The target, a MoaD/ThiS family protein from an Acidilobales archaeon: MHNTPNKSEAESRSPRRKKCGERRTDRVERAGDLRIRLFGSLKVYSGKDELVIKIDGKVKLRDLLANLVKLEPSLSRAIEVDGRVKPGYLVFINDADYMVYQGLDTEVSDDDIITLMPISHGGSPRHV

The starting design, an 82-residue minibinder: EIEELIKELEEVAKGGGSRALRKLRNKVEKLVEGDEEDQIFVRLQFNSLRILLKNKKKKRDDKSEKSVAKFIRTLVRFLLQQ

This is the structural model for those sequences.
């Protein structure tokens, strides 16, 4: 038995692109659209003020954010490849910061709206 | 004026109650009424703070204290930029 130089990565971190068998009901499986709003410099980097991601049912915020970086690489400025939020950036689920819920383990669905924004608004004083 | 708002924010963090929080939010919302993105930031941050303060009252642990302190520092930085 040897120490893996890991951080227990084997602990269910990977949202494998394994899309298998959960059609357990008569309802037609429909991917929901999860909306993600981008603010500040994130709009500039991505060229968009909103992204729409298809999801199946509920997903953990961590997995959603990791997938976002794959789909929109410019967001790597705010999000690590494993879904962690970098310093200087905020993530809101609907009308509150993700940390008021279950953090990155918070489950989100197409009923939710995610907002990404930098903490700073440019670093210089506004007019006055 | 900004210094006064920061003092009020720190008092709310100590347990000022929901009325004091709402009063403070209204003042800050007026301060940023000319900037749409600042308005959204303020709305989201104050709602998050409201929830965190309720959680802090229910369980007084080190984690909830650190969460509130982090949000207070973020709002203080925002106010100092105004």
């Amino acid at each position: 038995m040897h120490n893996t130089p890991n951080k227990s990565e084997a602990e269910s971190r990977s949202p494998r692109r394994k899309k298998c068998g959960e059609r357990r009901t008569d309802r037609v499986e429909r991917a929901g659209d999860l909306r993600i709003r981008l603010f500040g410099s994130l709009k500039v980097y991505s060229g968009k003020d909103e992204l729409v991601i298809k999801i199946d049912g509920k997903v953990k915020l961590r997995d959603l954010l990791a997938n976002l970086v794959k789909l929109e690489p410019s967001l790597s400025r705010a999000i690590e490849v494993d879904g962690r939020v970098k310093p200087g950036y905020l993530v809101f689920i609907n009308d509150a910061d993700y940390m008021v819920y279950q953090g990155l383990d918070t489950e989100v669905s197409d009923d939710d709206i995610i907002t990404l924004m930098p903490i700073s608004h440019g670093g210089s004083p506004r007019h006055v | 004026e900004i210094e006064e708002l920061i003092k009020e924010l720190e008092e709310v963090a100590k347990g000022g109650g929901s009325r004091a929080l709402r009063k403070l939010r209204n003042k800050v919302e007026k301060l940023v009424e000319g900037d749409e993105e600042d308005q959204i930031f303020v709305r989201l941050q104050f709602n998050s703070l409201r929830i965190l303060l309720k959680n802090k009252k229910k369980k007084r642990d080190d984690k909830s204290e650190k969460s509130v302190a982090k949000f207070i520092r973020t709002l203080v930085r925002f106010l100092l930029q105004q």

The site centred on a hydrophobic patch formed by the target's strand residues L90, F92 and M117. Around it lay loops bearing F39, D95 to D97 and I119 to H121, and helical segments bearing K43, M99 and V100. The binder laid helix 3 across this surface, with helix 4 alongside. All structures and outcomes here were predicted by a model, and binding was never measured.

## Mutant 1: D38E and N47M

Replacing D38 and N47 in the binder gave a large predicted loss against the parent, meaning the best design so far. D38 had hydrogen-bonded to target H121, and N47 to the backbone of target D95. Glutamate reaches farther and methionine lacks the amide, so either bond may have suffered, but the model could not place the mutant reliably.

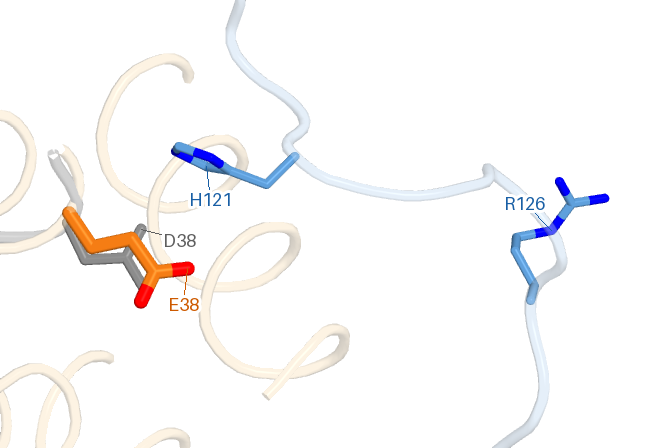
D38E beside target H121 and R126, with the old side chain in gray, the new one in orange and target residues in blue. The close-ups each come from a single predicted structure, whose polar contacts are dashed; the description keeps to bonds found in a majority of the models.

## Mutant 2: D35S

D35S underperformed in silico. This binder loop aspartate had only grazed target R126, and serine found no lasting partner. A weak electrostatic attraction may have been lost.

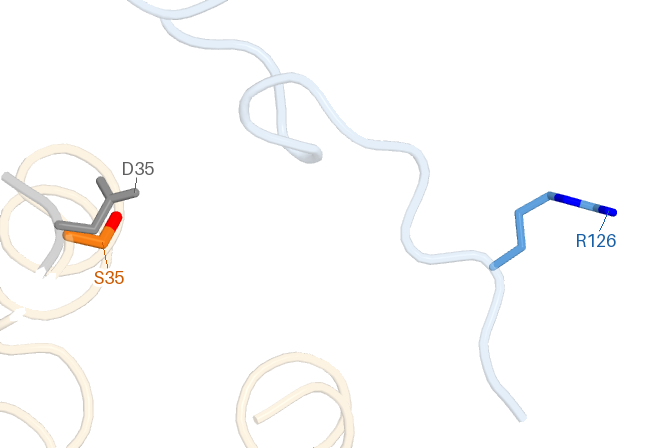
D35S and target R126.

## Mutant 3: F41G and Q81S

F41G with Q81S produced a large predicted gain and became the parent. In helix 3, F41 had rested on target L90 and M117, whereas glycine only brushed target F39 and M117. Near the end of helix 4, S81 settled against target S120, which glutamine had scarcely reached.

Binder Q45 also gained contact with target L90, and binder K70 and F71 with target M99. Removing the ring probably let both helices seat better, although this mutant alone could not separate the two replacements.

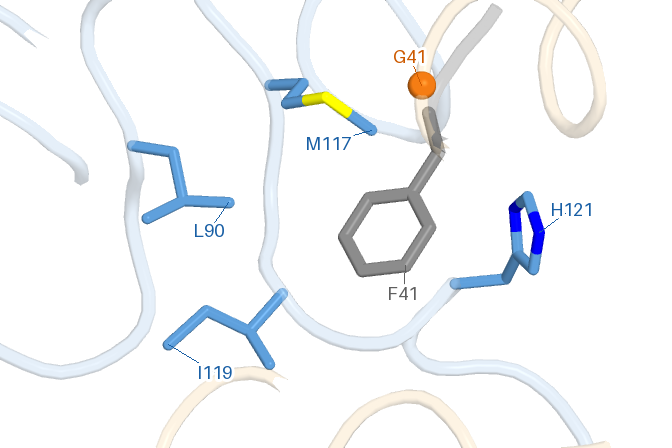
F41G with target L90, M117, I119 and H121.

## Mutant 4: T74V

T74V outperformed the parent in silico and was carried forward. Both side chains reached from helix 4 to target L90 and I119. Valine has a methyl where threonine has a hydroxyl, which presumably suited these nonpolar neighbours better.

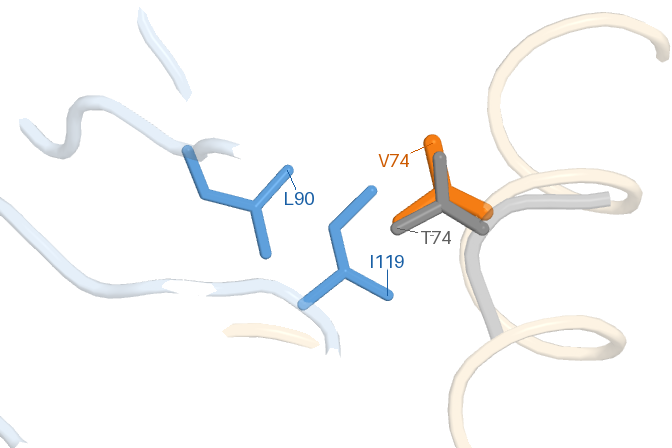
T74V with target L90 and I119.

## Mutant 5: G41F and Q45N

With G41F and Q45N, the design was less likely to bind, by the model. The restored ring touched target L90, M117, I119 and H121, while the shorter N45 kept target F92 but lost L90. Binder K70 and S81 lost their packing, and binder R43 came near the like-charged target R37, suggesting that the binder had shifted.

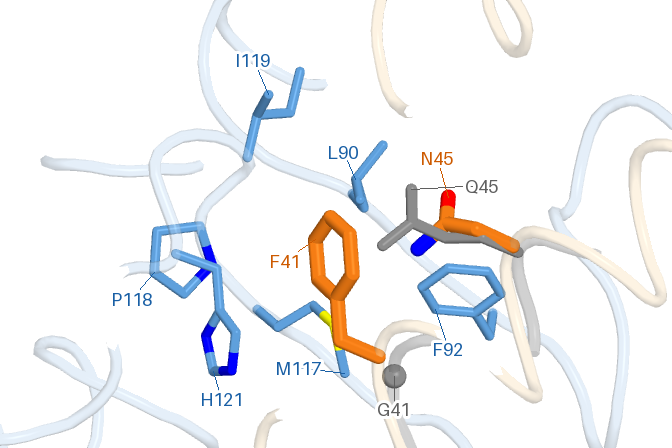
G41F and Q45N with target L90, F92, M117, I119 and H121.

## Mutant 6: D38M and K70L

The pair D38M and K70L brought a predicted loss. M38 still lay against target H121 but without the hydrogen bond, and L70 hardly reached target M99, where lysine had packed. Binder L44 also lost target T115, and binder V74 lost target L90. Either replacement could have been responsible.

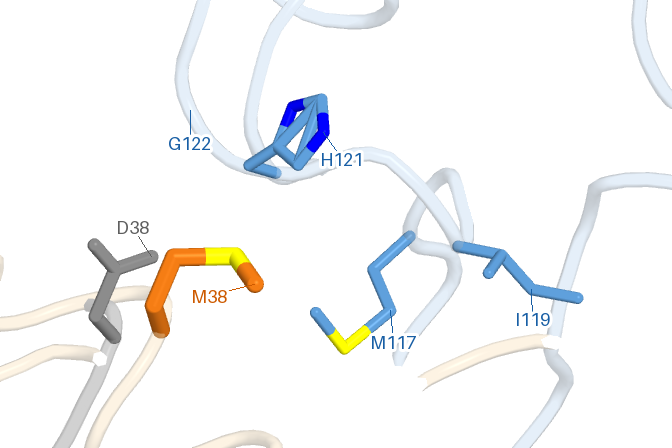
D38M with target M117, I119, H121 and G122.

## Mutant 7: R77K and F78L

R77K with F78L underperformed by a wide margin in silico. Lysine lay on target I119 as arginine had, and leucine gave up only the marginal contact of F78 with that residue. Such small contact changes did not explain the size of the loss.

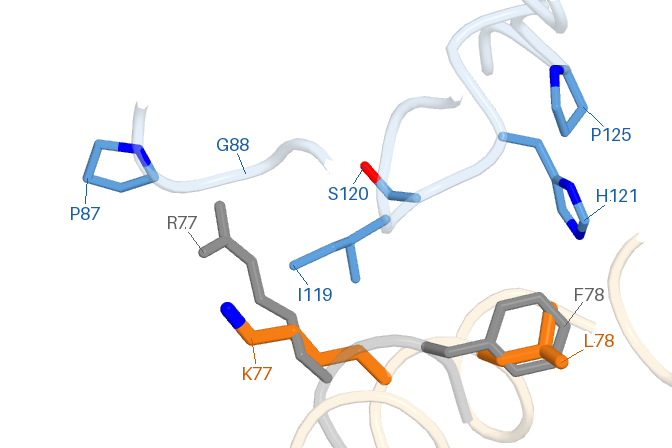
R77K and F78L with target P87, G88, I119, S120 and H121.

## Mutant 8: G41F

On its own, G41F caused a large predicted loss. The ring regained target L90 and M117, but packing disappeared between binder D38 and target H121, binder L44 and target T115, and binder Q45 and target L90. This reversal isolated the value of glycine: phenylalanine seemed to prop its neighbours away from the surface. The loss had been milder in mutant 5, perhaps because the shorter N45 left the ring more room.

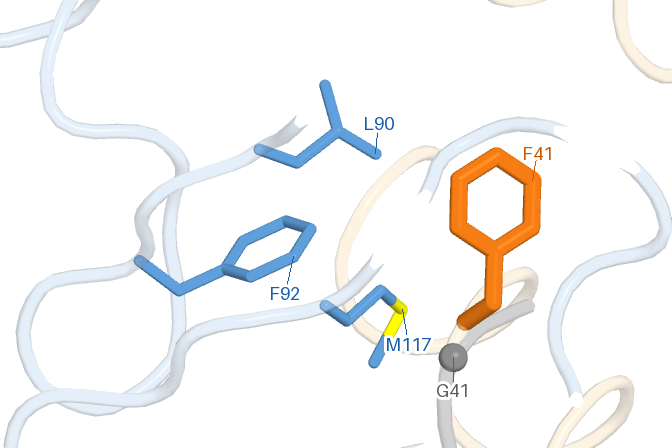
G41F with target L90, F92 and M117.

## Mutant 9: L52N and K70R

The model judged the L52N and K70R mutant less likely to bind. R70 traded packing on target M99 for a salt bridge with target D97, while N52 retained little of leucine's contact with target V100. The new charge pair apparently did not repay the lost nonpolar packing.

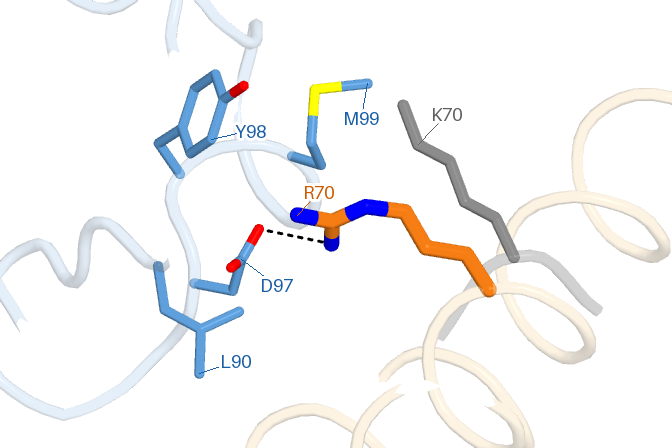
K70R with target L90, D97, Y98 and M99.

## Mutant 10: L44Q and I51L

L44Q and I51L together underperformed in silico. Q44 kept target F92 and D95, lost target T115 and hydrogen-bonded to the backbone of target N94. L51 sat on target V100, as isoleucine had. The contacts did not reveal which replacement carried the cost.

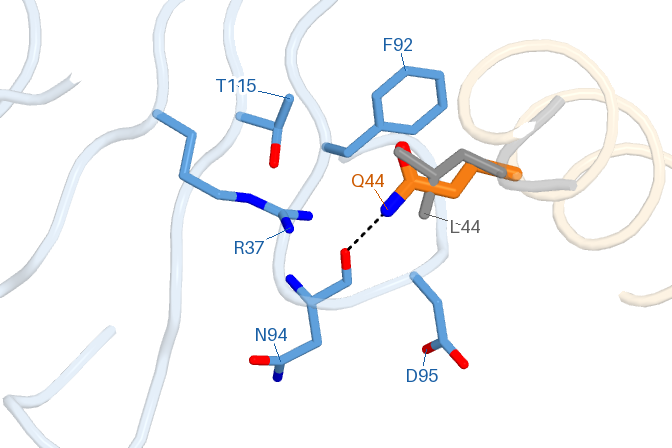
L44Q with target R37, F92, N94, D95 and T115.

## Mutant 11: L44H

L44H left predicted binding essentially unchanged, and the parent was kept. Like glutamine, histidine held target F92 and D95 and exchanged target T115 for a hydrogen bond to the N94 backbone. Binder V74 meanwhile lost its packing on target L90 and I119, which may have offset the new bond.

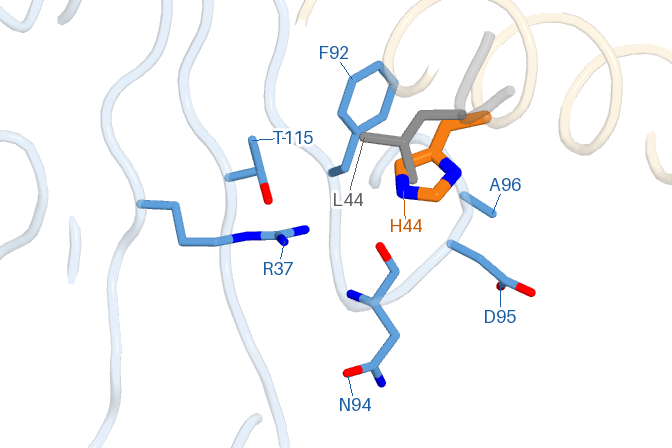
L44H with target R37, F92, N94, D95 and T115.

## Mutant 12: L44M and S48L

Combining L44M with S48L made binding far less likely, by the model, and yielded no dependable arrangement of the complex. In the parent, L44 lay on target F92, D95 and T115, and S48 sat against target D97, hydrogen-bonded to its backbone. Leucine at 48 would remove that hydroxyl and add bulk, a plausible cause, though L44M could not be excluded.

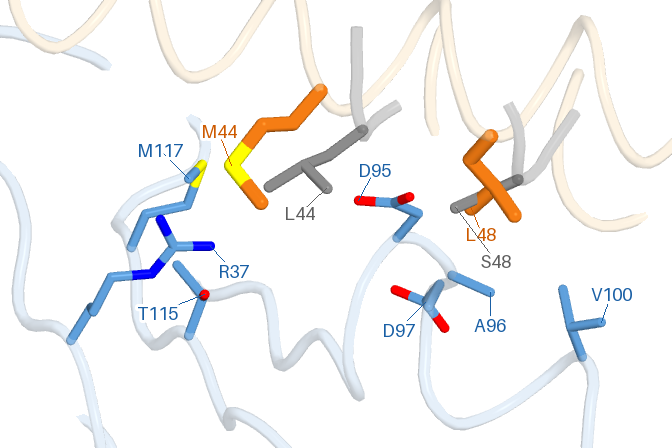
L44M and S48L with target R37, D95, A96, D97, V100 and T115.

## Mutant 13: Q45V and R77V

Q45V with R77V led to a predicted loss. V45 kept target F92 but not L90, and V77 no longer reached target I119. Binder D38, K70 and S81 lost packing too. Valine may have been too short at one or both positions.

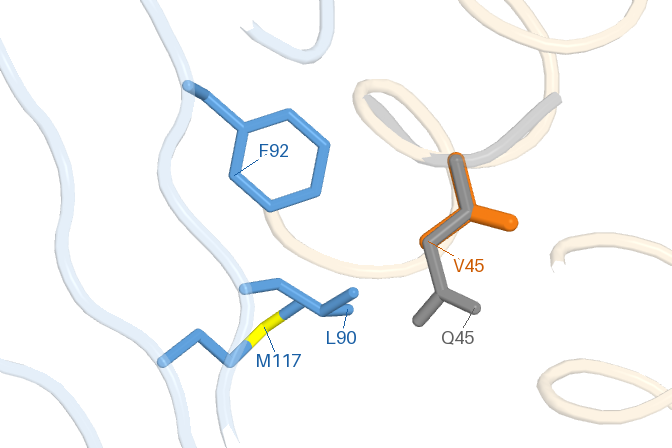
Q45V with target L90, F92 and M117.

## Mutant 14: L44Y

L44Y came out about level with the parent in silico and was not adopted. Tyrosine gave up target T115 but lay against target F92, N94 and D95 and hydrogen-bonded to target R37. As with histidine, there seemed to be room for a ring, yet an added hydrogen bond brought no net benefit.

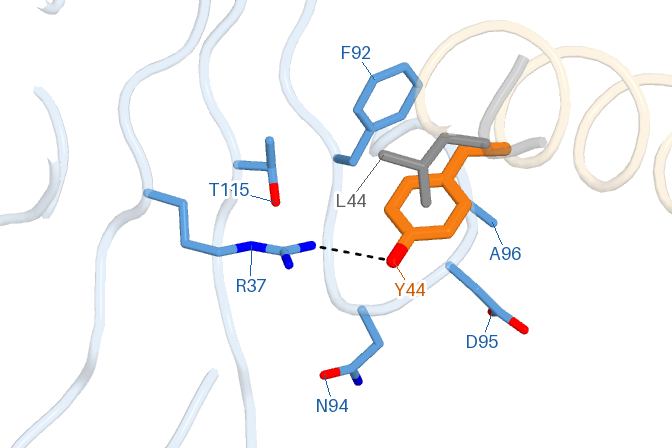
L44Y with target R37, F92, N94, D95 and T115.

## Mutant 15: Q45V

Q45V alone underperformed in silico, so this replacement was enough for a loss without R77V. Valine merely skimmed target L90 and F92, where glutamine had packed, and binder D38, K70 and R77 lost packing as well. Since asparagine had also missed target L90, reach probably mattered more here than hydrophobicity.

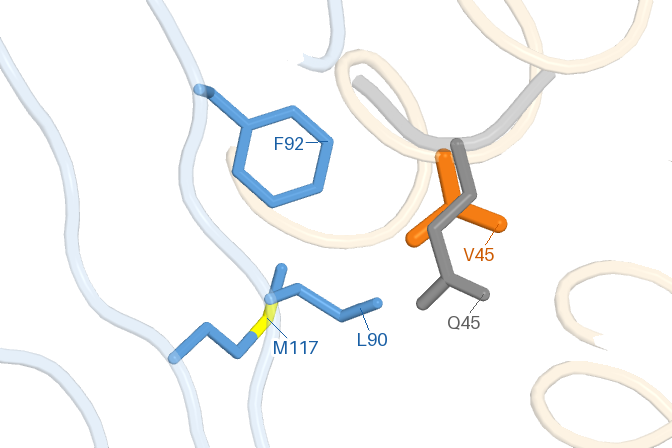
Q45V beside target L90, F92 and M117.

## Mutant 16: E37M and S48A

E37M with S48A gave a large predicted loss, and the model could not settle on a placement. E37 had lain on target F39, hydrogen-bonded to the backbone of target G40 and formed a salt bridge with target K43. The replacements removed both its carboxylate and the S48 hydroxyl facing target D97, probably loosening helix 3 at separate points.

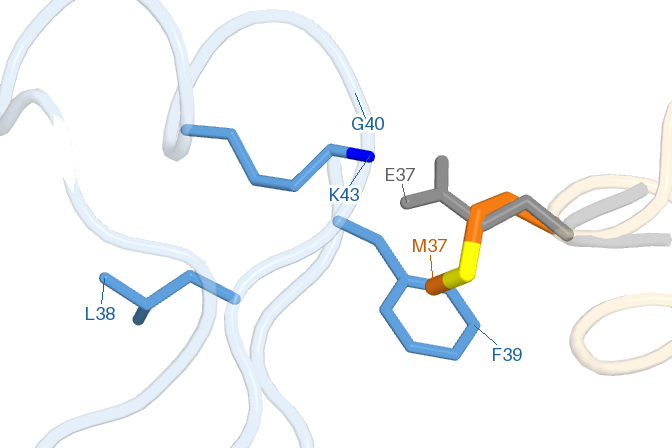
E37M, laid onto the parent's pose, with target L38, F39, G40 and K43.

## Mutant 17: E37K

By the model, E37K was far less likely to bind. Lysine still rested on target F39, but the hydrogen bond to target G40 vanished and a positive charge now faced target K43. With the F39 contact preserved, the loss pointed to the charge and hydrogen bonding of the side chain's tip.

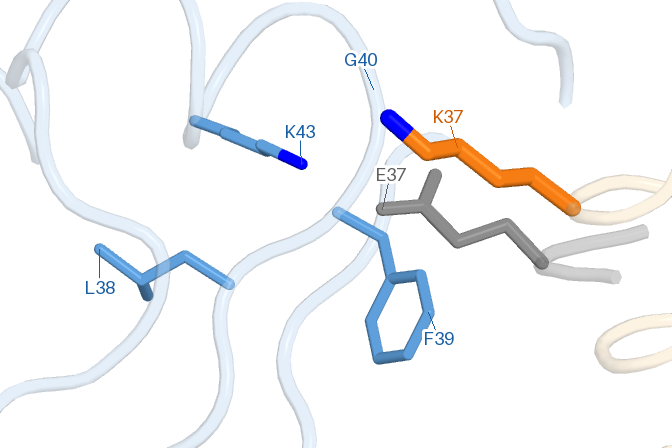
E37K with target L38, F39, G40 and K43.

## The design and its interface

The best design was mutant 4, carrying F41G, T74V and Q81S. It far outperformed the start in silico, with a confidently predicted interface.

Its sequence: EIEELIKELEEVAKGGGSRALRKLRNKVEKLVEGDEEDQIGVRLQFNSLRILLKNKKKKRDDKSEKSVAKFIRVLVRFLLSQ

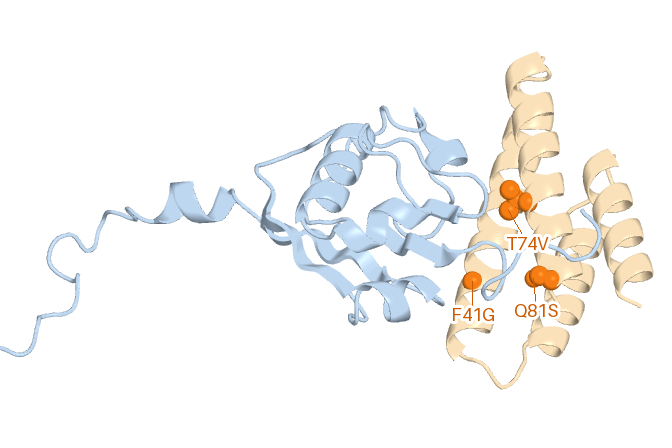
The whole final complex, with the target in pale blue, the binder in pale orange and side chains that differ from the start as orange spheres.

Along the binder's helix 3, the predictions favored glycine over phenylalanine at 41, opposite target M117, and the reach of glutamine at 45, over target L90 and F92. They favored an acid at 37 to meet target K43 and the G40 backbone. The best design also kept hydrogen bonds from D38, N47 and S48 to target H121, D95 and D97, respectively, and nonpolar I51 and L52 on target V100, although these positions were only changed alongside others. Binder I40, on target F39, went untested. Position 44 was more permissive, taking leucine, histidine or tyrosine about equally.

On helix 4, the predictions favored a small nonpolar valine at 74 against target L90 and I119. Binder K70, F71, R77 and S81 completed that face, with their individual contributions unresolved. The model argued against bulk at 41, a positive charge at 37, a shorter side chain at 45, removing the loop acid at 35, and making R77K and F78L together.